# Reading a nanobody interface on fumarase D

The surface this nanobody covers on bacterial fumarase D is mostly helical, with a short loop and a mixture of charged and hydrophobic side chains. Nothing here is measured: every structure and outcome is a computed prediction.

Target sequence: MDYEEMAQMRYQEMCRIVGDVVFAMVAEGHETKRVAIADVIRTELAKGLEKWDEDQLQCMELAVKLLEE

Starting nanobody: QVQLVESGGALVQPGGSLRLSCAASGRTISNFSMRWYRQAPGKEREWVAYIFYSGDTTAYEDSVKGRFTISRDDARNTVYLQMNSLKPEDTAVYYCAARDILDPSSPLYWGQGTQVTVSS

The two are predicted to dock like this:
Amino acid sequence: MDYEEMAQMRYQEMCRIVGDVVFAMVAEGHETKRVAIADVIRTELAKGLEKWDEDQLQCMELAVKLLEE
Amino acid sequence: QVQLVESGGALVQPGGSLRLSCAASGRTISNFSMRWYRQAPGKEREWVAYIFYSGDTTAYEDSVKGRFTISRDDARNTVYLQMNSLKPEDTAVYYCAARDILDPSSPLYWGQGTQVTVSS
Repeated sequence: MDYEEMAQMRYQEMCRIVGDVVFAMVAEGHETKRVAIADVIRTELAKGLEKWDEDQLQCMELAVKLLEE
Repeated sequence: QVQLVESGGALVQPGGSLRLSCAASGRTISNFSMRWYRQAPGKEREWVAYIFYSGDTTAYEDSVKGRFTISRDDARNTVYLQMNSLKPEDTAVYYCAARDILDPSSPLYWGQGTQVTVSS
């Protein structure tokens, strides 16, 4: 798998994670502004590698960076 | 492209403290998230601590929570692990690892490790 294919797969996985977070927030009646979504993902980052693997962490890290501005 | 060199590993008595350093070169770590892992003989490498690129988010493996503190000094291009209340089960080779969060295909970059031995 070359760099461009890997980057595309990571982007798609990032979108899946963010989508899951947004829909969970909506189901719980929470605000879904950029800052709020990023804060939820930071809470998940703080659970670390006992909960997530390195590939999932990578996707969450990029998502937070993009959402912050 | 980034090189990581750990230092500070030593022989220490139970209850003691030790500070590990991970000096990065080749690139600045300002957009890198950083980790410490450890590996005891005959065991799989296990995650210990994590710090986000911004420094505001940290995470710890349960057995070290409250005893270990990860920190970063981006001006010195260095990450630290402060280890307090050390126990024999903390004996391992400690590895620093880094990921460039702006590169969706970034590998984990690894240092070569520093030995920590907790023994009476």

Numbering runs sequentially along each chain rather than by an antibody scheme. Residues belong to the nanobody unless marked as the target's. Each step modifies the reference, the best design so far.

## Step 1: Y to F at position 53, R to S at position 99

Y53 in CDR2 touches target K65 and hydrogen-bonds to target E68. R99 in CDR3 bonds with target E54 and Q58. Does this variant retain less affinity than the reference?

Prediction: Yes, it retains less. Both positions keep some packing but lose their polar bonds, and three CDR3 backbone bonds to target Q58 disappear. Either replacement could be responsible.

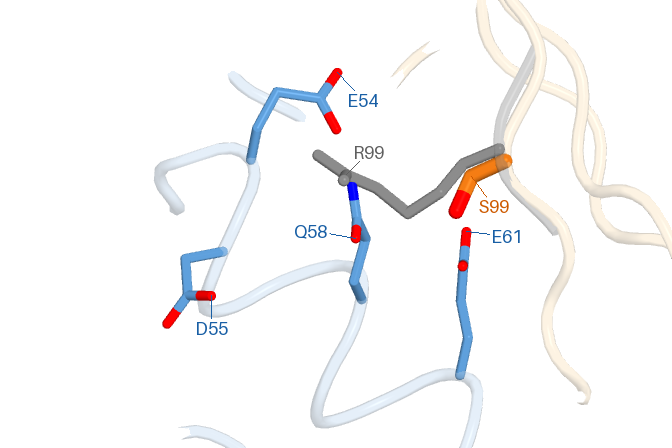
R to S at position 99 near target E54 and Q58, with the old side chain gray, the new orange and target residues blue. Only one of the repeated predictions is pictured each time, with dashes for its possible hydrogen bonds; a bond that most other predictions lack is treated as absent in the text.

## Step 2: I to H at position 101

I101 in CDR3 rests against target E61 and K65. Does histidine do anything to binding?

Prediction: Yes, it weakens it. Histidine keeps both neighbours, while S105 loses its packing against target Y3. A hydrophobic side chain may better suit those neighbours' carbon stems.

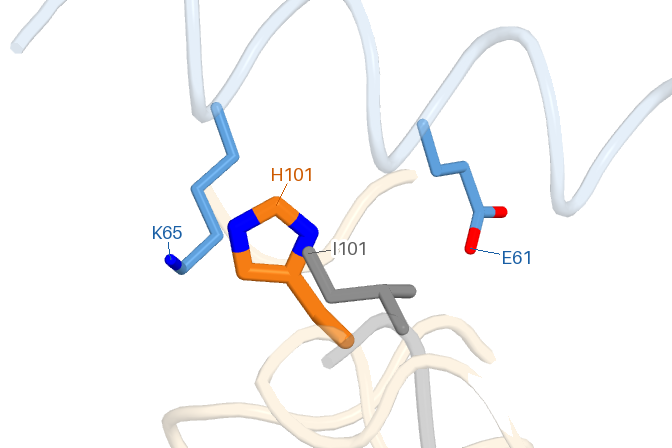
I to H at position 101, beside target E61 and K65.

## Step 3: Y to R at position 50, P to Y at position 104

Y50 in CDR2 contacts target L57 and E61; P104 in CDR3 contacts target A7 and Q58. Does this pair improve recognition?

Prediction: No, recognition worsens greatly. No reliable bound arrangement emerges, so contacts cannot explain the loss.

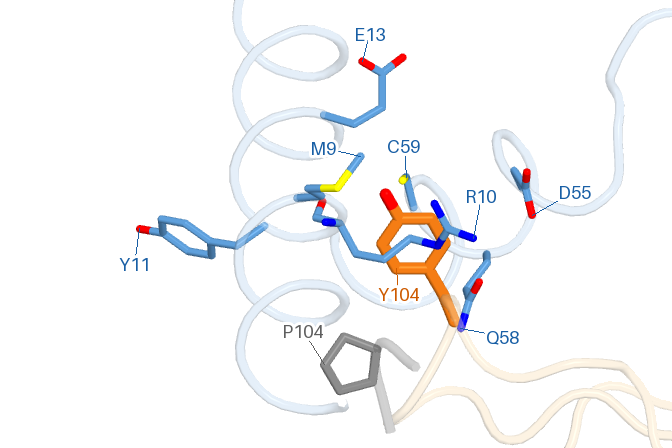
P to Y at position 104, overlaid on the earlier pose near target R10 and Q58.

## Step 4: R to H at position 35, S to L at position 106

R35 in CDR1 forms salt bridges with target E54 and E61. In CDR3, the S106 backbone bonds to target Q58. Is the variant better, worse or the same?

Prediction: Worse. H35 only grazes target L49 and L57, and L106 finds no stable partner. The lost bridges plausibly matter, though neither replacement is isolated.

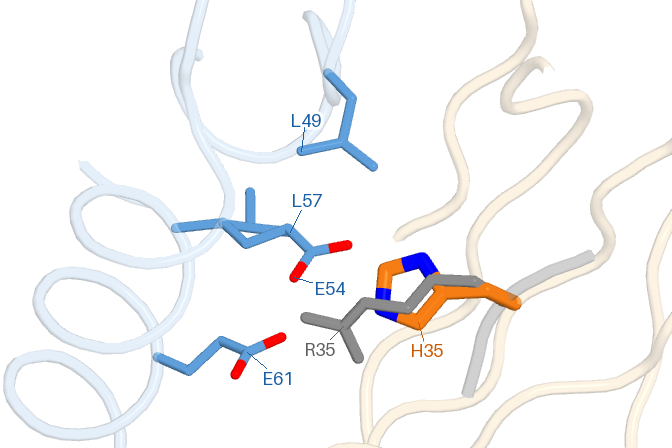
R to H at position 35, among target L49, E54, L57 and E61.

## Step 5: R to H at position 99

R99 forms a salt bridge with target E54 and a hydrogen bond with target Q58. If we can afford only improvements, does histidine qualify?

Prediction: It qualifies; binding goes up. H99 simply leans on target Q58, and several polar bonds vanish, so the contacts do not explain the gain. This variant becomes the reference.

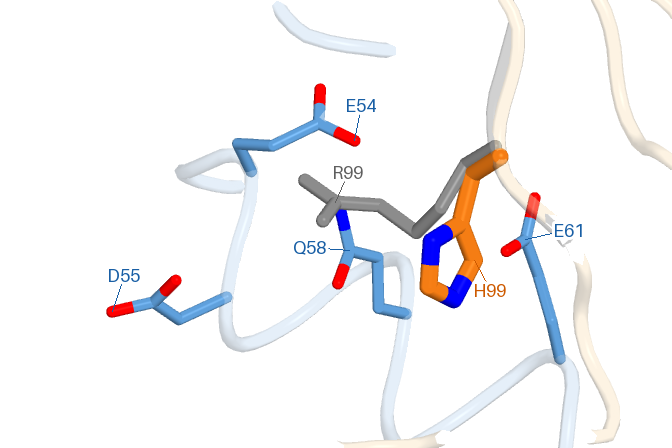
R to H at position 99, near target E54 and Q58.

## Step 6: S to M at position 105, P to Y at position 107

In CDR3, S105 now only brushes target Y3, M6 and A7, and P107 has no lasting contact. Does this pair bring a gain in affinity?

Prediction: Yes, affinity improves. M105 lies against target Y3 and M6, its backbone bonding to target R10, while Y107 skims target Q58. Added packing or a changed loop shape could account for it. Both replacements carry forward.

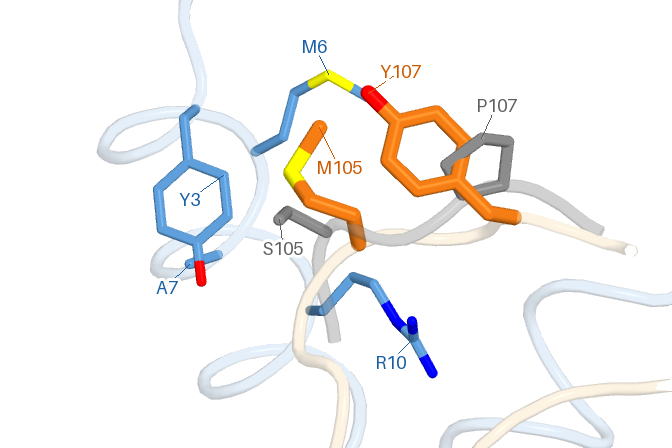
S to M at position 105 and P to Y at position 107, with target Y3, M6, A7 and R10.

## Step 7: S to G at position 106

S106 now touches target R10 and hydrogen-bonds to target D55 and Q58. Does the glycine variant retain less affinity?

Prediction: No, it holds more. G106 makes only a backbone bond to target Q58. Lacking a side chain, glycine may let the loop turn with less strain. It joins the reference.

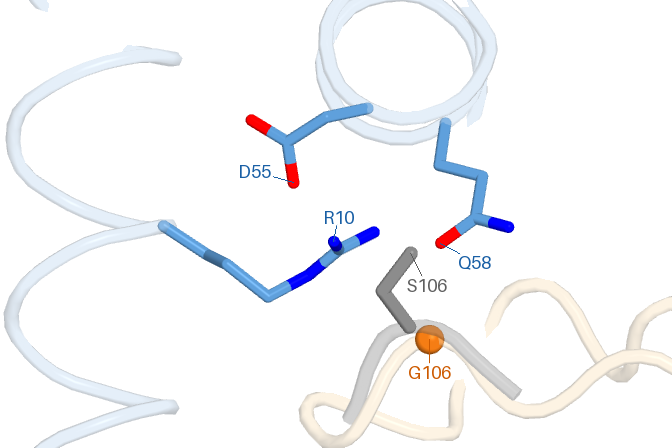
S to G at position 106, near target R10, D55 and Q58.

## Step 8: D to W at position 56, P to F at position 104

D56 in CDR2 forms a salt bridge with target R42, and P104 sits against target Y3 and A7. Do two aromatic replacements affect binding at all?

Prediction: Yes, they weaken it. W56 finds no regular partner, and F104 trades target Y3 for target L62. Poorly accommodated bulk or the loss of proline's rigidity may be the cost.

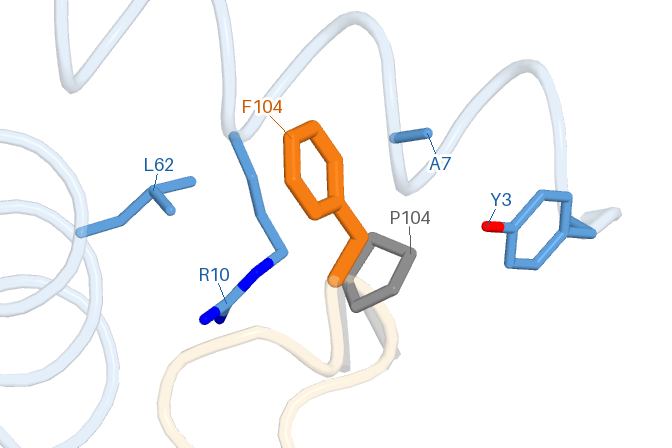
P to F at position 104, among target Y3, A7, R10 and L62.

## Step 9: R to E at position 35, I to H at position 101

R35 bridges target E54 and E61, while I101 touches target E61 and K65. Do these replacements confer improved recognition?

Prediction: No, recognition worsens sharply. There is no dependable pose to inspect. Glutamate beside two target acids suggests repulsion, but H101 is also unfavorable alone in step 2.

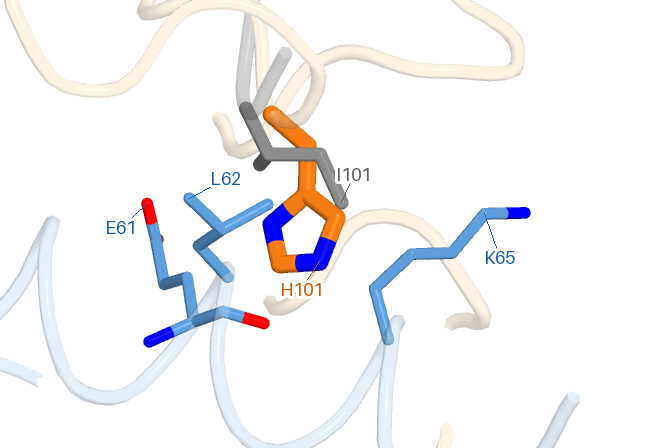
I to H at position 101, overlaid on the earlier pose near target E61, L62 and K65.

## Step 10: G to Q at position 106

G106 bonds to target Q58 through its backbone. Is glutamine better, worse or the same for binding?

Prediction: Worse. Q106 scarcely reaches target Q58, and P104 loses its backbone bond to target R10. A side chain here may disturb the loop's path.

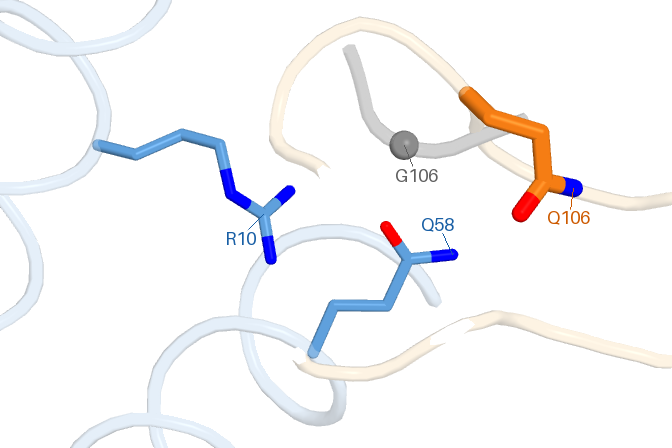
G to Q at position 106, beside target R10 and Q58.

## Step 11: Y to G at position 50

Y50 lies across target L57 and E61, hydrogen-bonding to the latter. Does glycine earn a place in a budget reserved for improvements?

Prediction: It doesn't; binding falls steeply. G50 loses those contacts, and R35 and D56 also lose packing. The ring probably supports the surrounding interface.

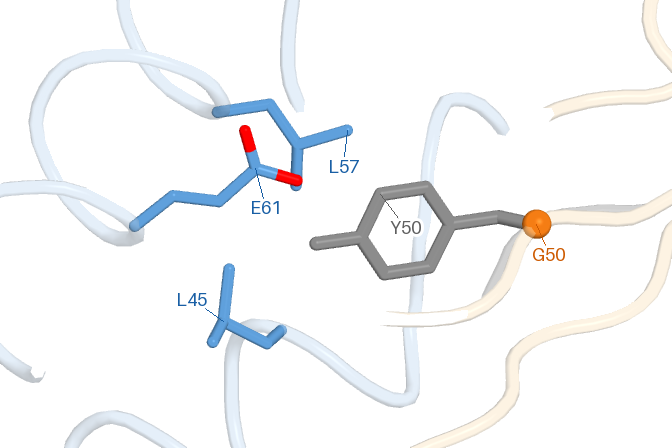
Y to G at position 50, near target L45, L57 and E61.

## Step 12: F to Y at position 52

F52 in CDR2 nestles against target L45, E61 and V64. Is tyrosine a gain-of-affinity replacement?

Prediction: No, affinity is essentially unchanged. Y52 adds packing with target R42 and hydrogen bonds to the backbone of target E61 and K65. Those bonds may merely repay the hydroxyl's lost bonds to water. F52 stays.

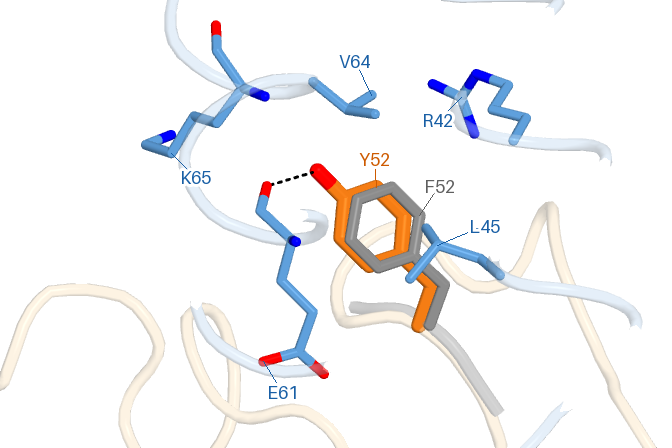
F to Y at position 52, among target R42, L45, E61, V64 and K65.

## Step 13: M to S at position 105

M105 contacts target Y3 and M6. Does restoring serine leave less affinity?

Prediction: No, it retains about the same. Serine touches only target M6. Methionine thus seems dispensable in this reference, hinting that position 107 matters in step 6, although that replacement is never tested alone. M105 stays.

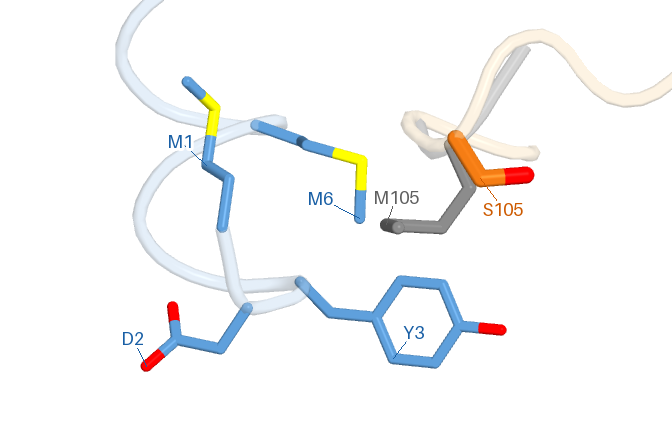
M to S at position 105, near target Y3 and M6.

## Step 14: F to L at position 52

F52 covers target L45, E61 and V64. Does leucine do anything to binding?

Prediction: Not really, it's about neutral. Leucine keeps the first two contacts, and N31 gains a hydrogen bond to target K65. Hydrophobic bulk without a ring appears sufficient. The reference stands.

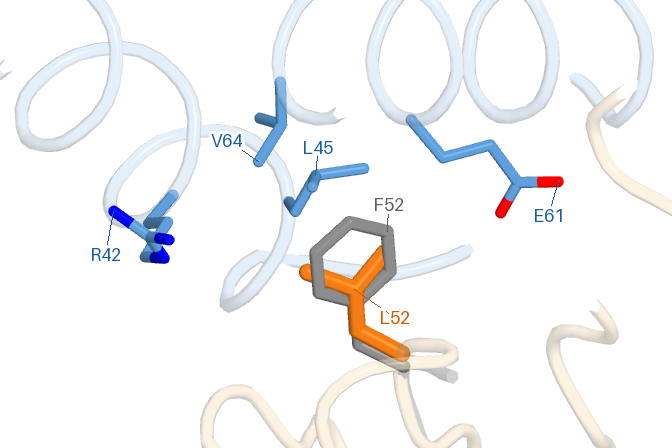
F to L at position 52, near target L45, E61 and V64.

## Step 15: H to R at position 99

H99 rests on target Q58. Does restoring arginine improve recognition?

Prediction: No, recognition becomes far worse. The salt bridge to target E54 returns, but G106 loses its backbone bond to target Q58. As step 5 also suggests, arginine may carry a cost that outweighs its bridge, perhaps in loop fit.

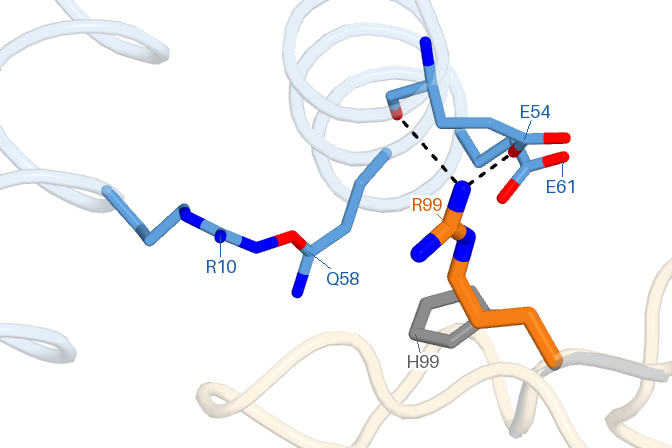
H to R at position 99, near target E54 and Q58.

## Step 16: Y to E at position 50

Y50 touches target L57 and hydrogen-bonds to target E61. How does glutamate compare: better, worse or the same?

Prediction: Far worse. The new acid sits close to target E61, which loses its salt bridge with R35. Repulsion likely compounds the loss of the ring.

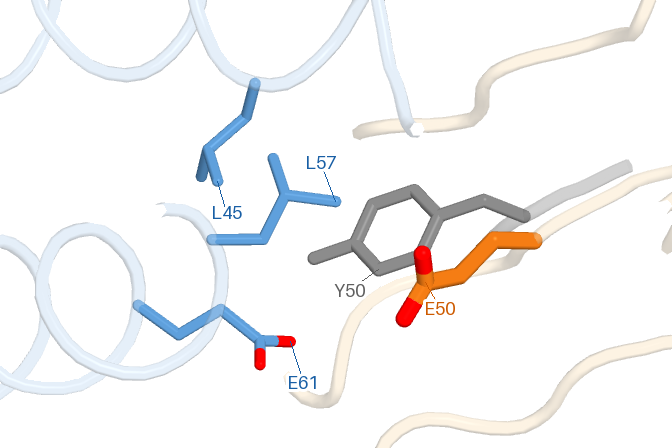
Y to E at position 50, beside target L57 and E61.

## Step 17: Y to H at position 50, H to V at position 99

Y50 meets target L57 and E61, and H99 meets target Q58. With funds only for stronger binders, does this pair qualify?

Prediction: It doesn't; binding drops greatly. V99 keeps its contact, but H50 hardly reaches its neighbours, and R35 loses its bridge to target E61. The smaller ring is a plausible cause, though valine may contribute.

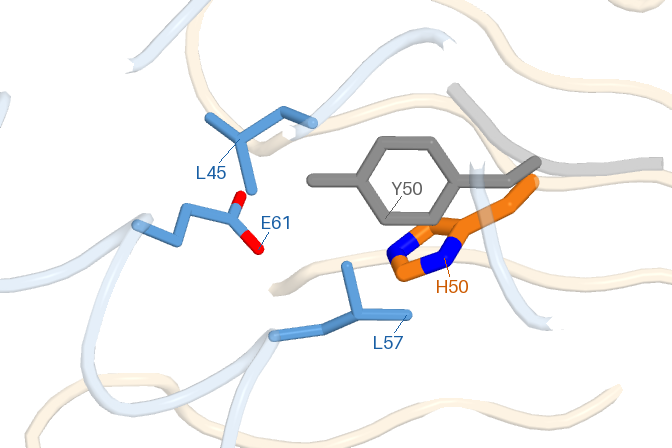
Y to H at position 50, near target L45, L57 and E61.

## Step 18: G to R at position 106

G106 offers target Q58 just a backbone bond. Is arginine a gain-of-affinity replacement?

Prediction: No, it reduces affinity. R106 contacts target Q58 and forms a salt bridge with target D55, but the backbone bond disappears. Again, glycine's conformational freedom seems worth more than added contacts.

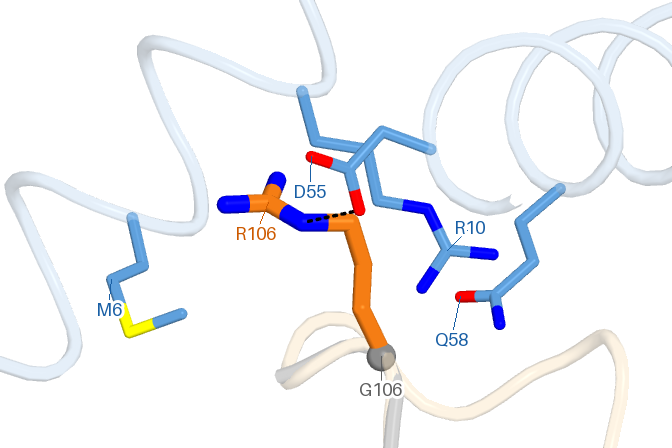
G to R at position 106, near target D55 and Q58.

## Step 19: D to G at position 56

D56 pairs with target R42. Does the glycine variant retain less affinity?

Prediction: No, it retains about the same. The salt bridge goes, but F52, S54 and T57 engage target R42, perhaps compensating. Losing that bridge therefore seems insufficient to explain step 8. D56 stays.

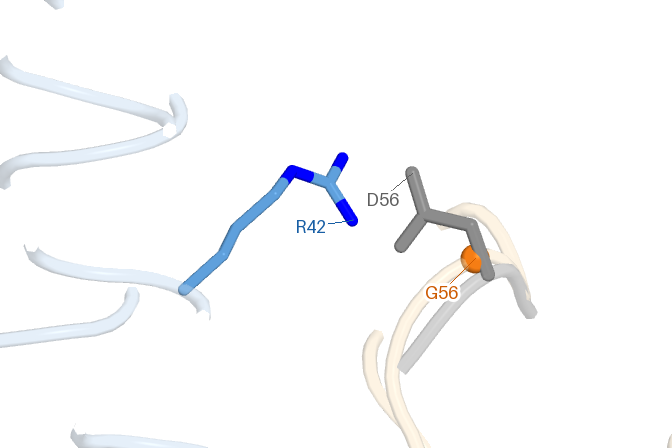
D to G at position 56, beside target R42.

## The resulting design

The best design is the reference from step 7, predicted to bind far better than the start. It carries R to H at position 99, S to M at position 105, S to G at position 106 and P to Y at position 107, and its interface is modelled with confidence.

Final sequence: QVQLVESGGALVQPGGSLRLSCAASGRTISNFSMRWYRQAPGKEREWVAYIFYSGDTTAYEDSVKGRFTISRDDARNTVYLQMNSLKPEDTAVYYCAAHDILDPMGYLYWGQGTQVTVSS

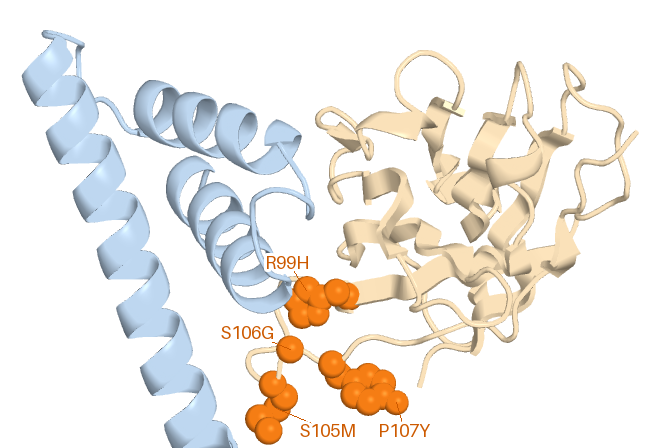
The final complex, with the target pale blue, the nanobody pale orange and side chains differing from the start as orange spheres.

## What does this target want from a binder?

The predictions favor tyrosine at position 50, against target L57 and E61, and probably arginine at 35, bridging target E54 and E61, though R35 is only ever replaced in pairs. In CDR3 they favor histidine over arginine at 99, isoleucine over histidine at 101, and glycine at 106, whose backbone meets target Q58. P104 and Y107 are worth keeping, on less direct evidence. Framework W47 covers target G48 to E50 but remains untested.

There is latitude elsewhere: position 52 accepts phenylalanine, tyrosine or leucine, 56 aspartate or glycine, and 105 methionine or serine. The predictions argue against shrinking Y50, placing acids beside target E61, adding a side chain at 106, or assuming that another salt bridge means tighter binding.